A Small Binder on a Burkholderia NUDIX Domain, One Substitution at a Time

The surface in question is a ridge and a groove: one exposed strand of the target, the greasy face of a nearby helix, and loops that crowd around them with a mixture of charged and nonpolar side chains. It belongs to a NUDIX domain protein from the Burkholderia cepacia complex, a member of a family best known for hydrolysing nucleoside diphosphate derivatives. A 75-residue minibinder covers this surface with two strands and two helices.

The target's sequence: MKERATVLCRRGDRILLVARLNARWTLPGGKPRDGESLRDAARRELQEETGLACGRARYLFRIAGTHKLHHVFLADIEPDAIARPAHEIAHCAWIDRESIGSLHCSQPTAQIVELAFDWLRQPRPEPGVVDQDAFADLAA

The binder's starting sequence: MDREERLLEKLAEAPDSAQRSGDRYTLKFGGYIFEMSREVFRDFIKWMRRLAEKYKDERMARKLDEIMKKYGLDQ

Co-folded model of the target and the binder:
């Protein structure tokens, strides 16, 4: 099963989604290049697809979709940053909970986003700063 | 119904699906298996526990307390 770096970007109560022309909405992301870590792929794909720079990409979990294993990262984004579609992306949108139901999303995007609206919105203790990601190929 | 309460209802089966394999924890939601580190799993379970308390779902709260005890997450 091929691996994908998948990126959650939060801004207030909204999550960033992207879509290619005439395609389903999905979270930003893509396949890592040769020699590229999944975390670096997450940062690069976010920048390429939306122009956003992320300060920190924190590994959350992995989830098996139909054809890909998604490694989901939470990206820290400047509050005022502007996402602009680039590369093969035709649309970027900051989607709130009430709007998500009207969008045709790829799977498992809908399930990831549903948790993100509530679970990841809560104030959290500062996470331990570790160099390790769960399930990542990074050295310990 | 509040949106958080609705989400808690959708999560009703997740505690029963919780398992550990080595250093990784899994649970089911929306027909998918989510695989997490211990730290992320603890945060998720504690978040669900706060929701169960907020909406007075005593059965869910007991299930989540049992999971926290089983895996030592309440430290």
């Amino acid at each position: 099963m091929k691996e994908r770096a998948t990126v959650l970007c939060r801004r207030g109560d909204r999550i960033l989604l992207v879509a290619r022309l005439n395609a389903r909405w999905t979270l930003p992301g893509g396949k890592p290049r040769d020699g590229e870590s999944l975390r670096d792929a997450a940062r690069r794909e976010l920048q390429e697809e939306t122009g956003l720079a992320c300060g920190r990409a924190r590994y959350l979990f992995r989830i098996a979709g139909t054809h890909k294993l998604h490694h989901v990262f939470l990206a820290d984004i400047e509050p005022d940053a502007i996402a602009r579609p680039a590369h093969e992306i035709a649309h970027c949108a900051w989607i709130d909970r009430e709007s998500i139901g009207s969008l045709h999303c790829s799977q498992p995007t809908a399930q990831i986003v549903e948790l993100a609206f509530d679970w990841l919105r809560q104030p959290r203790p500062e996470p331990g700063v570790v160099d390790q990601d769960a399930f990542a190929d990074l050295a310990a | 119904m509040d949106r958080e309460e609705r989400l808690l209802e959708k999560l009703a089966e997740a505690p029963d699906s919780a398992q550990r394999s080595g250093d990784r924890y899994t649970l089911k939601f929306g027909g998918y298996i989510f695989e997490m580190s211990r730290e992320v799993f603890r945060d998720f379970i504690k978040w669900m526990r706060r929701l169960a308390e907020k909406y007075k779902d005593e059965r869910m709260a007991r299930k989540l307390d049992e999971i926290m005890k089983k895996y030592g997450l309440d430290q």

On the target, the strand runs from Leu60 to Ala64, and the helix offers Gln111, Glu114, Leu115, Asp118 and Trp119. The binder's Phe34 and Phe44 lie against the nonpolar part of this surface, its Glu35 pairs with the target's Arg62, and its Lys10 pairs with the target's Glu114. Everything here is computed, not measured: a model predicts each structure, and its confidence in the interface stands in for any change in binding. Each round starts from the best design so far, called the parent.

What happens if two residues of the binder's second strand become proline, R24P + F29P? Arg24 packs against the target's Phe135, and Phe29 against the target's Glu114 and Leu115. Predicted binding strength falls sharply, and the parent stays. The model no longer places the binder with confidence, so there are no new contacts to interpret. Proline has no backbone N-H to donate and fits poorly inside most strands, which probably hurts here, though the pair can't say which position matters more.

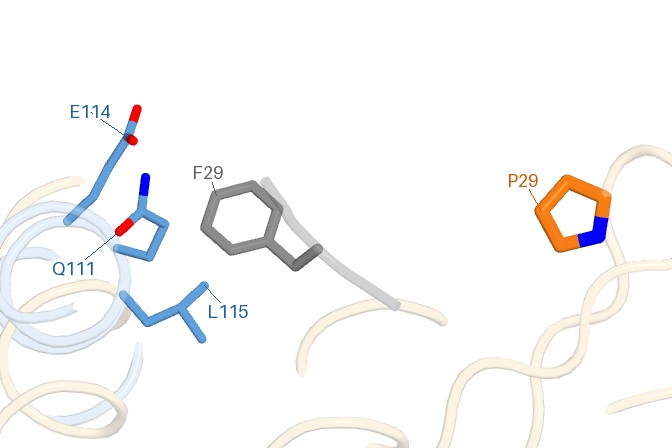
Close-up of F29P laid onto the earlier design's pose, with the old side chain in gray, the new one in orange, and the target's Gln111, Glu114 and Leu115 in blue. Dashes in these pictures mark polar contacts in a single prediction; the discussion ignores those that don't recur across predictions.

Is D43Y + F44T, on the binder's second helix, favourable or unfavourable? Asp43 hydrogen-bonds to the target's Trp119 and forms a salt bridge with its Arg124, while Phe44 packs on Leu115 and Trp119. The prediction is unfavourable, and the parent is kept. Tyr43 does find company, packing on the target's Trp119, Gln122, Ala134 and Phe135 and hydrogen-bonding to the backbone of Trp119. Thr44 hydrogen-bonds to Trp119 but no longer packs on Leu115. A likely reason is that the new contacts don't make up for a lost charge pair and a lost aromatic ring, but the two losses can't be separated.

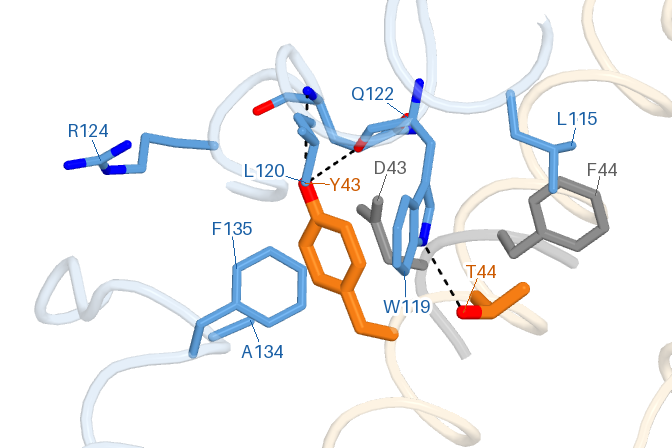
Close-up of D43Y + F44T, with the target's Leu115, Trp119, Leu120, Gln122, Arg124, Ala134 and Phe135.

In which direction does D23R move binding? Asp23 sits in a loop just before the binder's second strand and has no steady contact with the target. The predicted direction is upward, and D23R is carried forward into the new parent. Arg23 now packs on the target's Asp133 and Ala134. Swapping a negative side chain for a positive one beside an aspartate probably helps, since opposite charges attract.

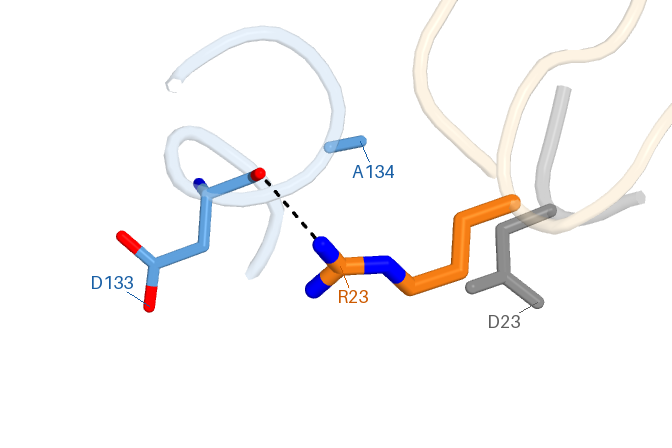
Close-up of D23R, with the target's Asp133 and Ala134.

How does L7A + E35P affect binding strength? Leu7, on the binder's first helix, packs on the target's Glu114 and Asp118. Glu35, on the third strand, is tied to the target's Arg62 twice over, by a backbone-to-backbone hydrogen bond and by a side-chain salt bridge. Predicted strength drops by a large margin, and the parent stands. Again the model offers no reliable placement. Proline removes the glutamate's charge and its backbone N-H, while alanine leaves less nonpolar surface than leucine; either could contribute, and the round doesn't tell them apart.

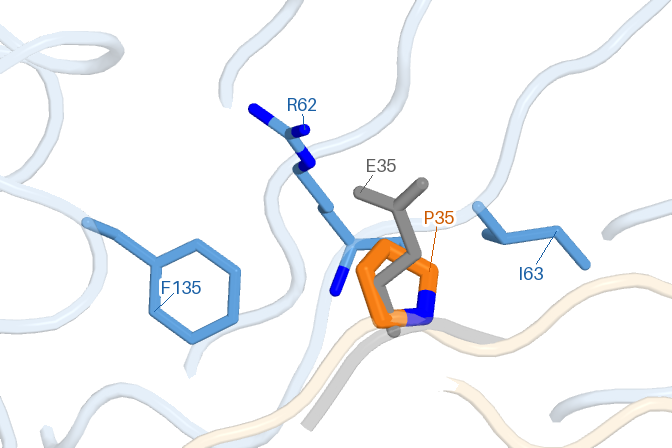
Close-up of E35P laid onto the earlier design's pose, with the target's Arg62, Ile63 and Phe135.

Does Y32F, which removes a single hydroxyl group, suit the interface or not? Tyr32 lies on the binder's third strand and packs on the target's Ile63, Gln107 and Gln111. Neither, according to the prediction: it looks neutral, and the parent remains in place. Phe32 keeps all of those contacts and also reaches Gly65 and Pro108. The aromatic ring seems to do most of the work here, with the hydroxyl adding little.

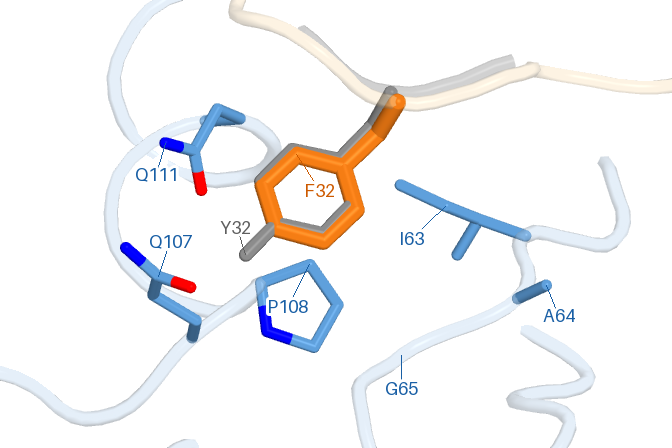
Close-up of Y32F, with the target's Ile63, Ala64, Gly65, Gln107, Pro108 and Gln111.

Which way does binding go with L11Q? Leu11 is on the binder's first helix, and its only contact with the target is a slight one with Leu115. The predicted direction is steeply downward, so the parent is unchanged. The binder loses its confident placement altogether. So slight a contact doesn't explain so large a fall. One possibility is that a polar glutamine disturbs the binder's own nonpolar packing, but the contacts can't confirm it.

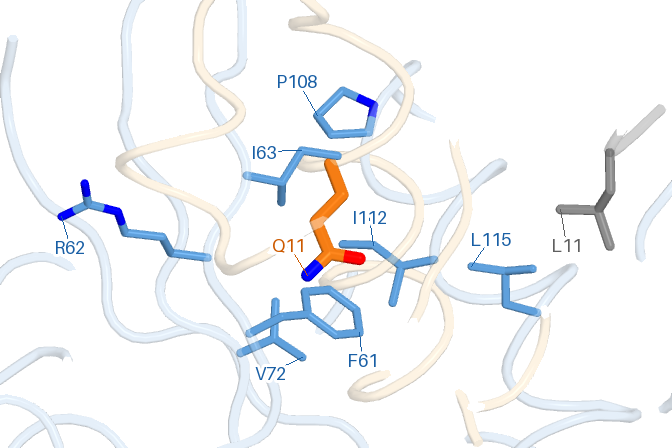
Close-up of L11Q laid onto the earlier design's pose, with the target's Phe61, Arg62, Ile63, Val72, Pro108, Ile112 and Leu115.

What does Y32F + E35R do to binding strength? Tyr32 packs on the target's Ile63, Gln107 and Gln111, and Glu35 holds Arg62 through its backbone and its charge. Predicted strength decreases greatly, and the parent holds. No trustworthy pose survives. Because Y32F alone looks neutral, suspicion falls on E35R, which would set a positive side chain against the target's own arginine, although an effect of the combination can't be excluded.

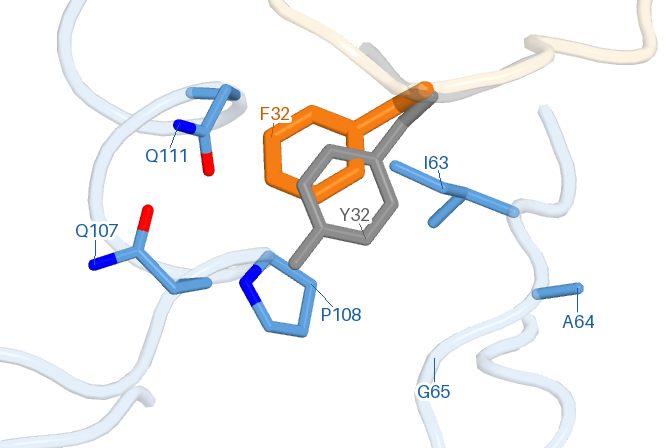
Close-up of Y32F, from the round that pairs it with E35R, laid onto the earlier design's pose, with the target's Ile63, Ala64, Gly65, Gln107, Pro108 and Gln111.

Is Y32M favourable, putting a flexible nonpolar chain where the tyrosine ring packs on the target's Ile63, Gln107 and Gln111? It is predicted to be unfavourable, and the parent is retained. Met32 packs on Ile63, Pro108 and Gln111 but gives up Gln107. Since phenylalanine is tolerated at this position and methionine is not, the likely need is for an aromatic ring rather than for nonpolar character alone.

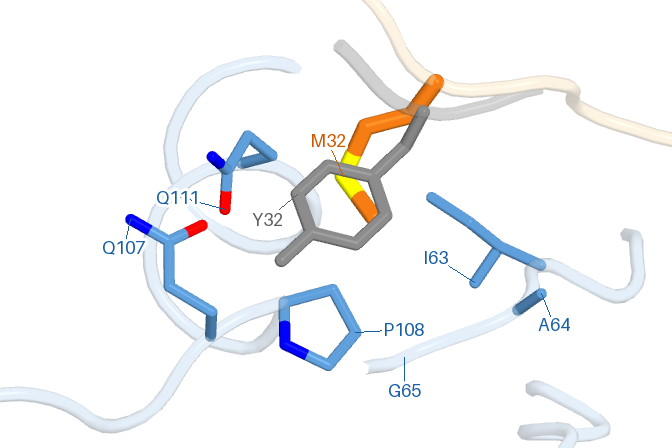
Close-up of Y32M, with the target's Ile63, Ala64, Gly65, Gln107, Pro108 and Gln111.

What direction does binding take with E35W, which replaces the partner of the target's Arg62 with a large aromatic? Strongly downward, by the model's estimate, and the parent stays. Trp35 keeps the backbone hydrogen bond with Arg62 and packs on both Arg62 and Ala64, so contact is not what is missing. The salt bridge is. Elsewhere, the binder's Arg23 gains a salt bridge with the target's Asp137, and its Met36 stops packing on Trp119. The loss of negative charge opposite Arg62 is the likeliest cause.

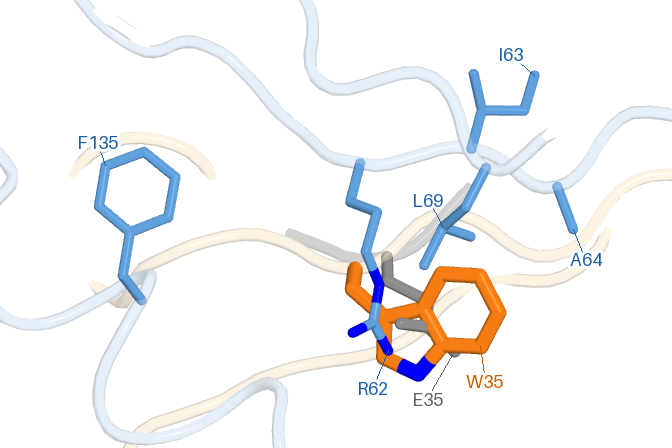
Close-up of E35W, with the target's Arg62, Ile63, Ala64, Leu69 and Phe135.

How does K10I change binding strength? Lys10, on the binder's first helix, forms a salt bridge with the target's Glu114. The model expects weaker binding, and the parent is kept. Ile10 has only a glancing contact with Gln111. Two contacts also go elsewhere, between the binder's Tyr32 and Gln107 and between its Met36 and Trp119. A nonpolar side chain can't answer the charge of Glu114, which probably accounts for much of the loss.

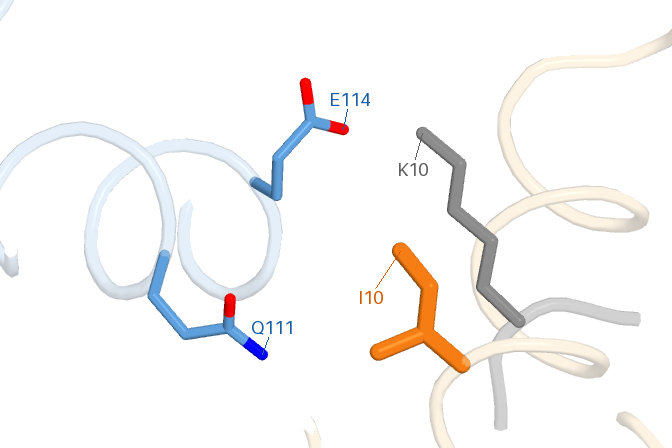
Close-up of K10I, with the target's Gln111 and Glu114.

Is R38E + W47L, on the binder's second helix, good or bad for the interface? The backbone of Arg38 hydrogen-bonds to the target's Asp131, and Trp47 packs on Asp118 and Trp119. The pair is predicted to be highly unfavourable, and the parent survives. Glu38 has no steady contact, and Leu47 only grazes Asp118 and Gln122. The binder's Tyr32 gains a hydrogen bond to Gln107, but its Arg3 loses a salt bridge with Asp118, and Leu7 and Met36 each lose some packing. Leucine is much smaller than tryptophan, which probably contributes, but the share due to R38E is unknown.

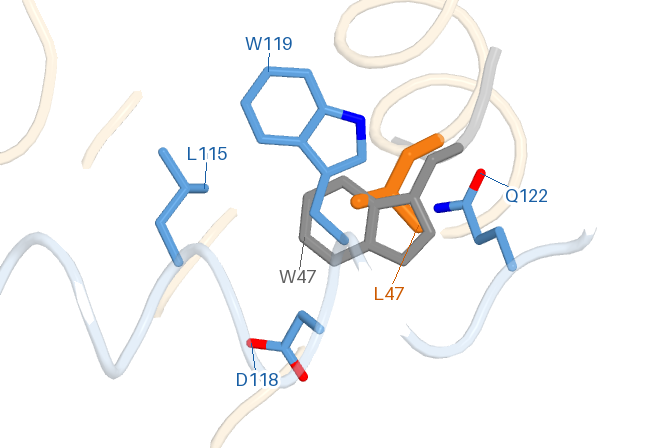
Close-up of W47L, from the round that pairs it with R38E, with the target's Leu115, Asp118, Trp119 and Gln122.

Which way does F44Y push binding, given that it only adds a hydroxyl to a ring packed on the target's Leu115 and Trp119? Downward, the model predicts, and the parent remains. Tyr44 packs on the same two residues. The changes lie around it: the binder's Trp47 gains Gln122, while Arg3 loses its salt bridge with Asp118, Asp43 its hydrogen bond to Trp119, and Met36 its packing on Trp119. A polar hydroxyl may be unwelcome in such nonpolar surroundings.

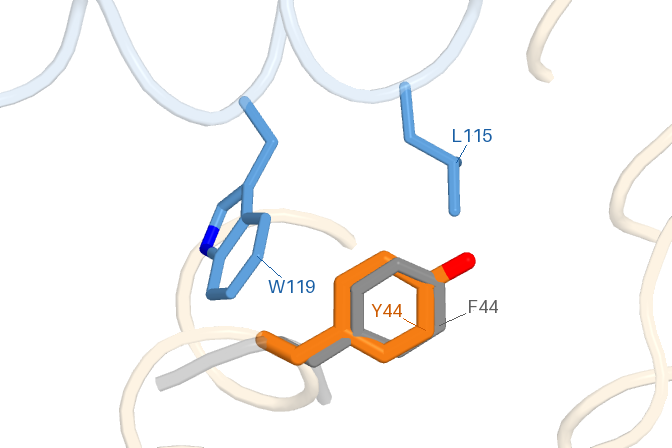
Close-up of F44Y, with the target's Leu115 and Trp119.

What becomes of binding strength with I33P + E39F? Ile33, on the third strand, lightly touches the target's Arg62, Ile63 and Ala64. Glu39, at the start of the second helix, lightly touches Pro125 and Asp131. Predicted strength increases, and both substitutions are carried forward into the new parent. Pro33 keeps the same light touches, while Phe39 packs on the target's Val129 and Gln132. The binder's Phe34 also gains Gln111 and Ile112, though Arg23, Tyr32 and Met36 each give up a contact. The new nonpolar packing by Phe39 is a plausible source of the gain, but the two substitutions are never tested apart.

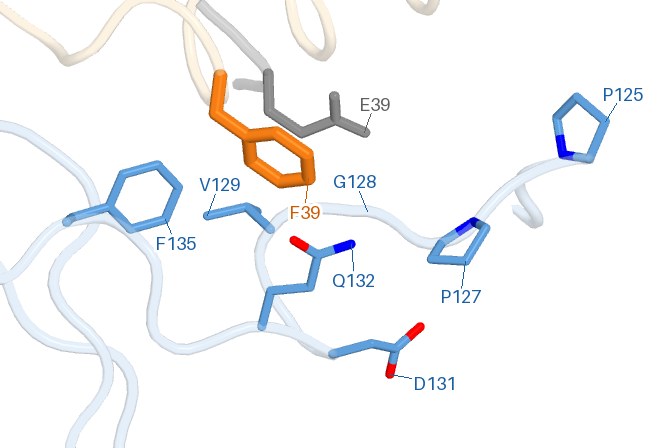
Close-up of E39F, from the round that pairs it with I33P, with the target's Pro125, Pro127, Gly128, Val129, Asp131, Gln132 and Phe135.

Would F34W + W47L be favourable, enlarging one aromatic position and shrinking another? Phe34 packs on the target's Phe61, Ile63, Gln111, Ile112 and Leu115, and Trp47 on Leu115, Asp118, Trp119 and Gln122. The prediction is clearly unfavourable, by a wide margin, and the parent stays. Trp34 keeps every partner, while Leu47 loses only Leu115. Nearby, the binder's Asp43 loses its hydrogen bond to Trp119 and Phe29 its packing on Glu114, while Leu7 gains Leu115 and Tyr32 gains Gly65. These modest shifts don't fully explain so large a drop; the changes in side-chain size may be poorly accommodated.

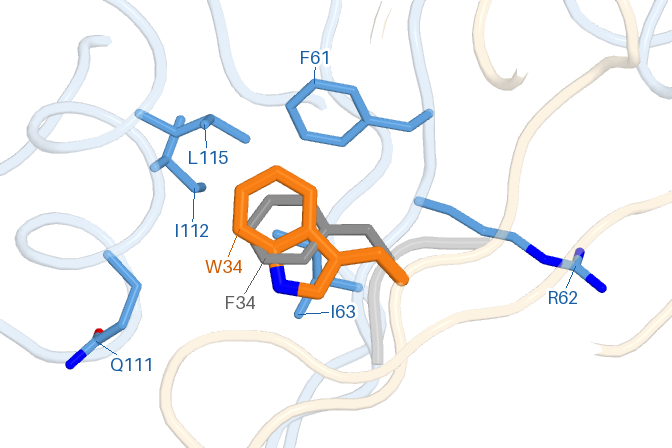
Close-up of F34W, from the round that pairs it with W47L, with the target's Phe61, Arg62, Ile63, Gln111, Ile112 and Leu115.

In what direction does E4H + F44R take the design? Glu4, on the first helix, only brushes the target's Gln122, whereas Phe44 packs on Phe61, Leu115 and Trp119. Binding is predicted to deteriorate severely, and the parent is unchanged. His4 has no steady contact, and Arg44 keeps only Trp119. The binder's Lys10 gains a salt bridge with Asp118 and its Phe29 packs there too, but Tyr32, Val40 and Asp43 each lose a contact. A charged side chain among nonpolar partners is the probable problem, though E4H can't be formally cleared.

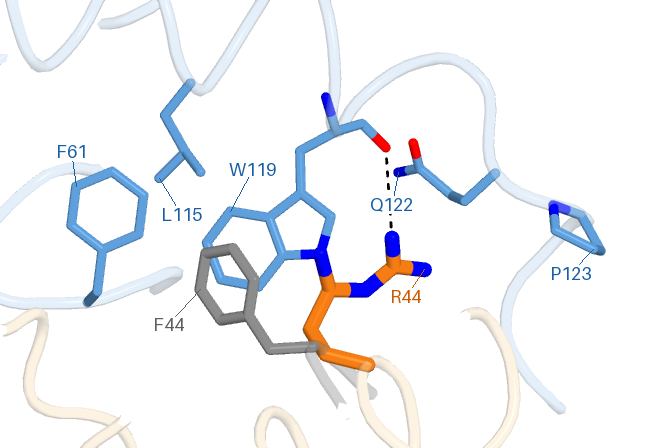
Close-up of F44R, from the round that pairs it with E4H, with the target's Phe61, Leu115, Trp119, Gln122 and Pro123.

How does F34M + S37D alter binding strength? Phe34 has the broad nonpolar footprint already described, and Ser37, in the loop before the second helix, lightly touches the target's Phe135 and Leu138. Predicted strength is essentially unaffected, and the parent is kept. Met34 still packs on Phe61, Ile63 and Leu115 but drops Gln111 and Ile112. Asp37 packs on Leu138, and the binder's Pro33 gains a backbone-to-backbone hydrogen bond with Ala64, while Phe29 loses Glu114 and Phe39 loses Val129. Gains and losses may cancel, so the result doesn't show that either substitution is neutral alone.

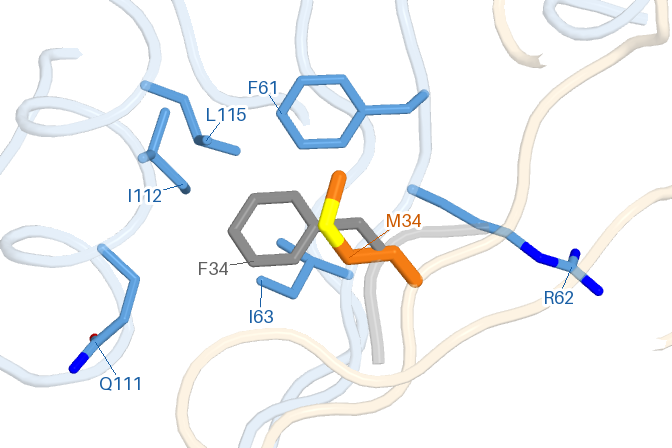
Close-up of F34M, from the round that pairs it with S37D, with the target's Phe61, Arg62, Ile63, Gln111, Ile112 and Leu115.

The best design overall is therefore the starting binder with D23R + I33P + E39F, and it is predicted to bind far better than the start.

The final binder sequence: MDREERLLEKLAEAPDSAQRSGRRYTLKFGGYPFEMSRFVFRDFIKWMRRLAEKYKDERMARKLDEIMKKYGLDQ

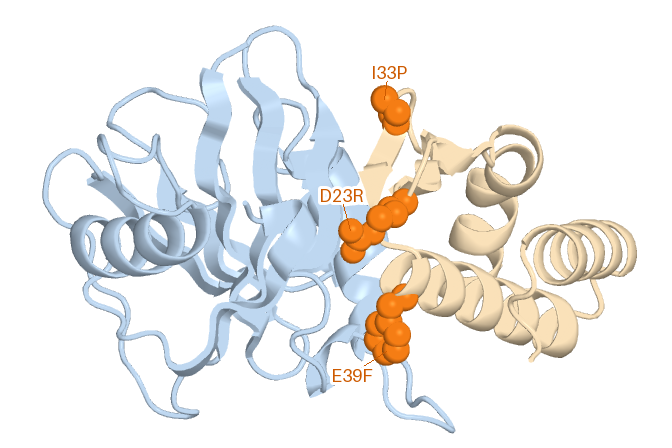
The whole final complex, with the target in pale blue, the binder in pale orange, and the side chains that differ from the start as orange spheres.

What does this target want from a binder? The predictions favor a nonpolar centre framed by well-matched charges. At the centre, position 44 should stay phenylalanine, facing the target's Phe61, Leu115 and Trp119: an added hydroxyl alone weakens the prediction, and threonine and arginine both fare worse in pairs. Position 47 seems to want tryptophan, since leucine appears in two heavily losing pairs, though never alone. Position 34 suits a nonpolar side chain; methionine is tolerated in one pair, while tryptophan is doubtful. Position 32 wants an aromatic ring, and either tyrosine or phenylalanine will serve.

Around that centre, charge matters. Position 35 should keep its glutamate opposite the target's Arg62, because tryptophan alone costs a great deal even with the backbone hydrogen bond intact. Position 10 should keep a positive side chain for Glu114. Asp43, which answers Arg124, looks worth keeping, though it is tested only in a pair. At the edge, arginine at position 23 suits the acidic stretch near Asp133, and phenylalanine at position 39 probably benefits from Val129, with the caveat that it arrives together with I33P.

The predictions advise against putting polar or charged groups at position 44, placing positive charge opposite Arg62, and trimming the large aromatics. Proline in the strands calls for care: two pairs containing it collapse, yet it is accepted at position 33. Leu11 is a reminder that a residue with hardly any contact with the target can still be one the design can't spare.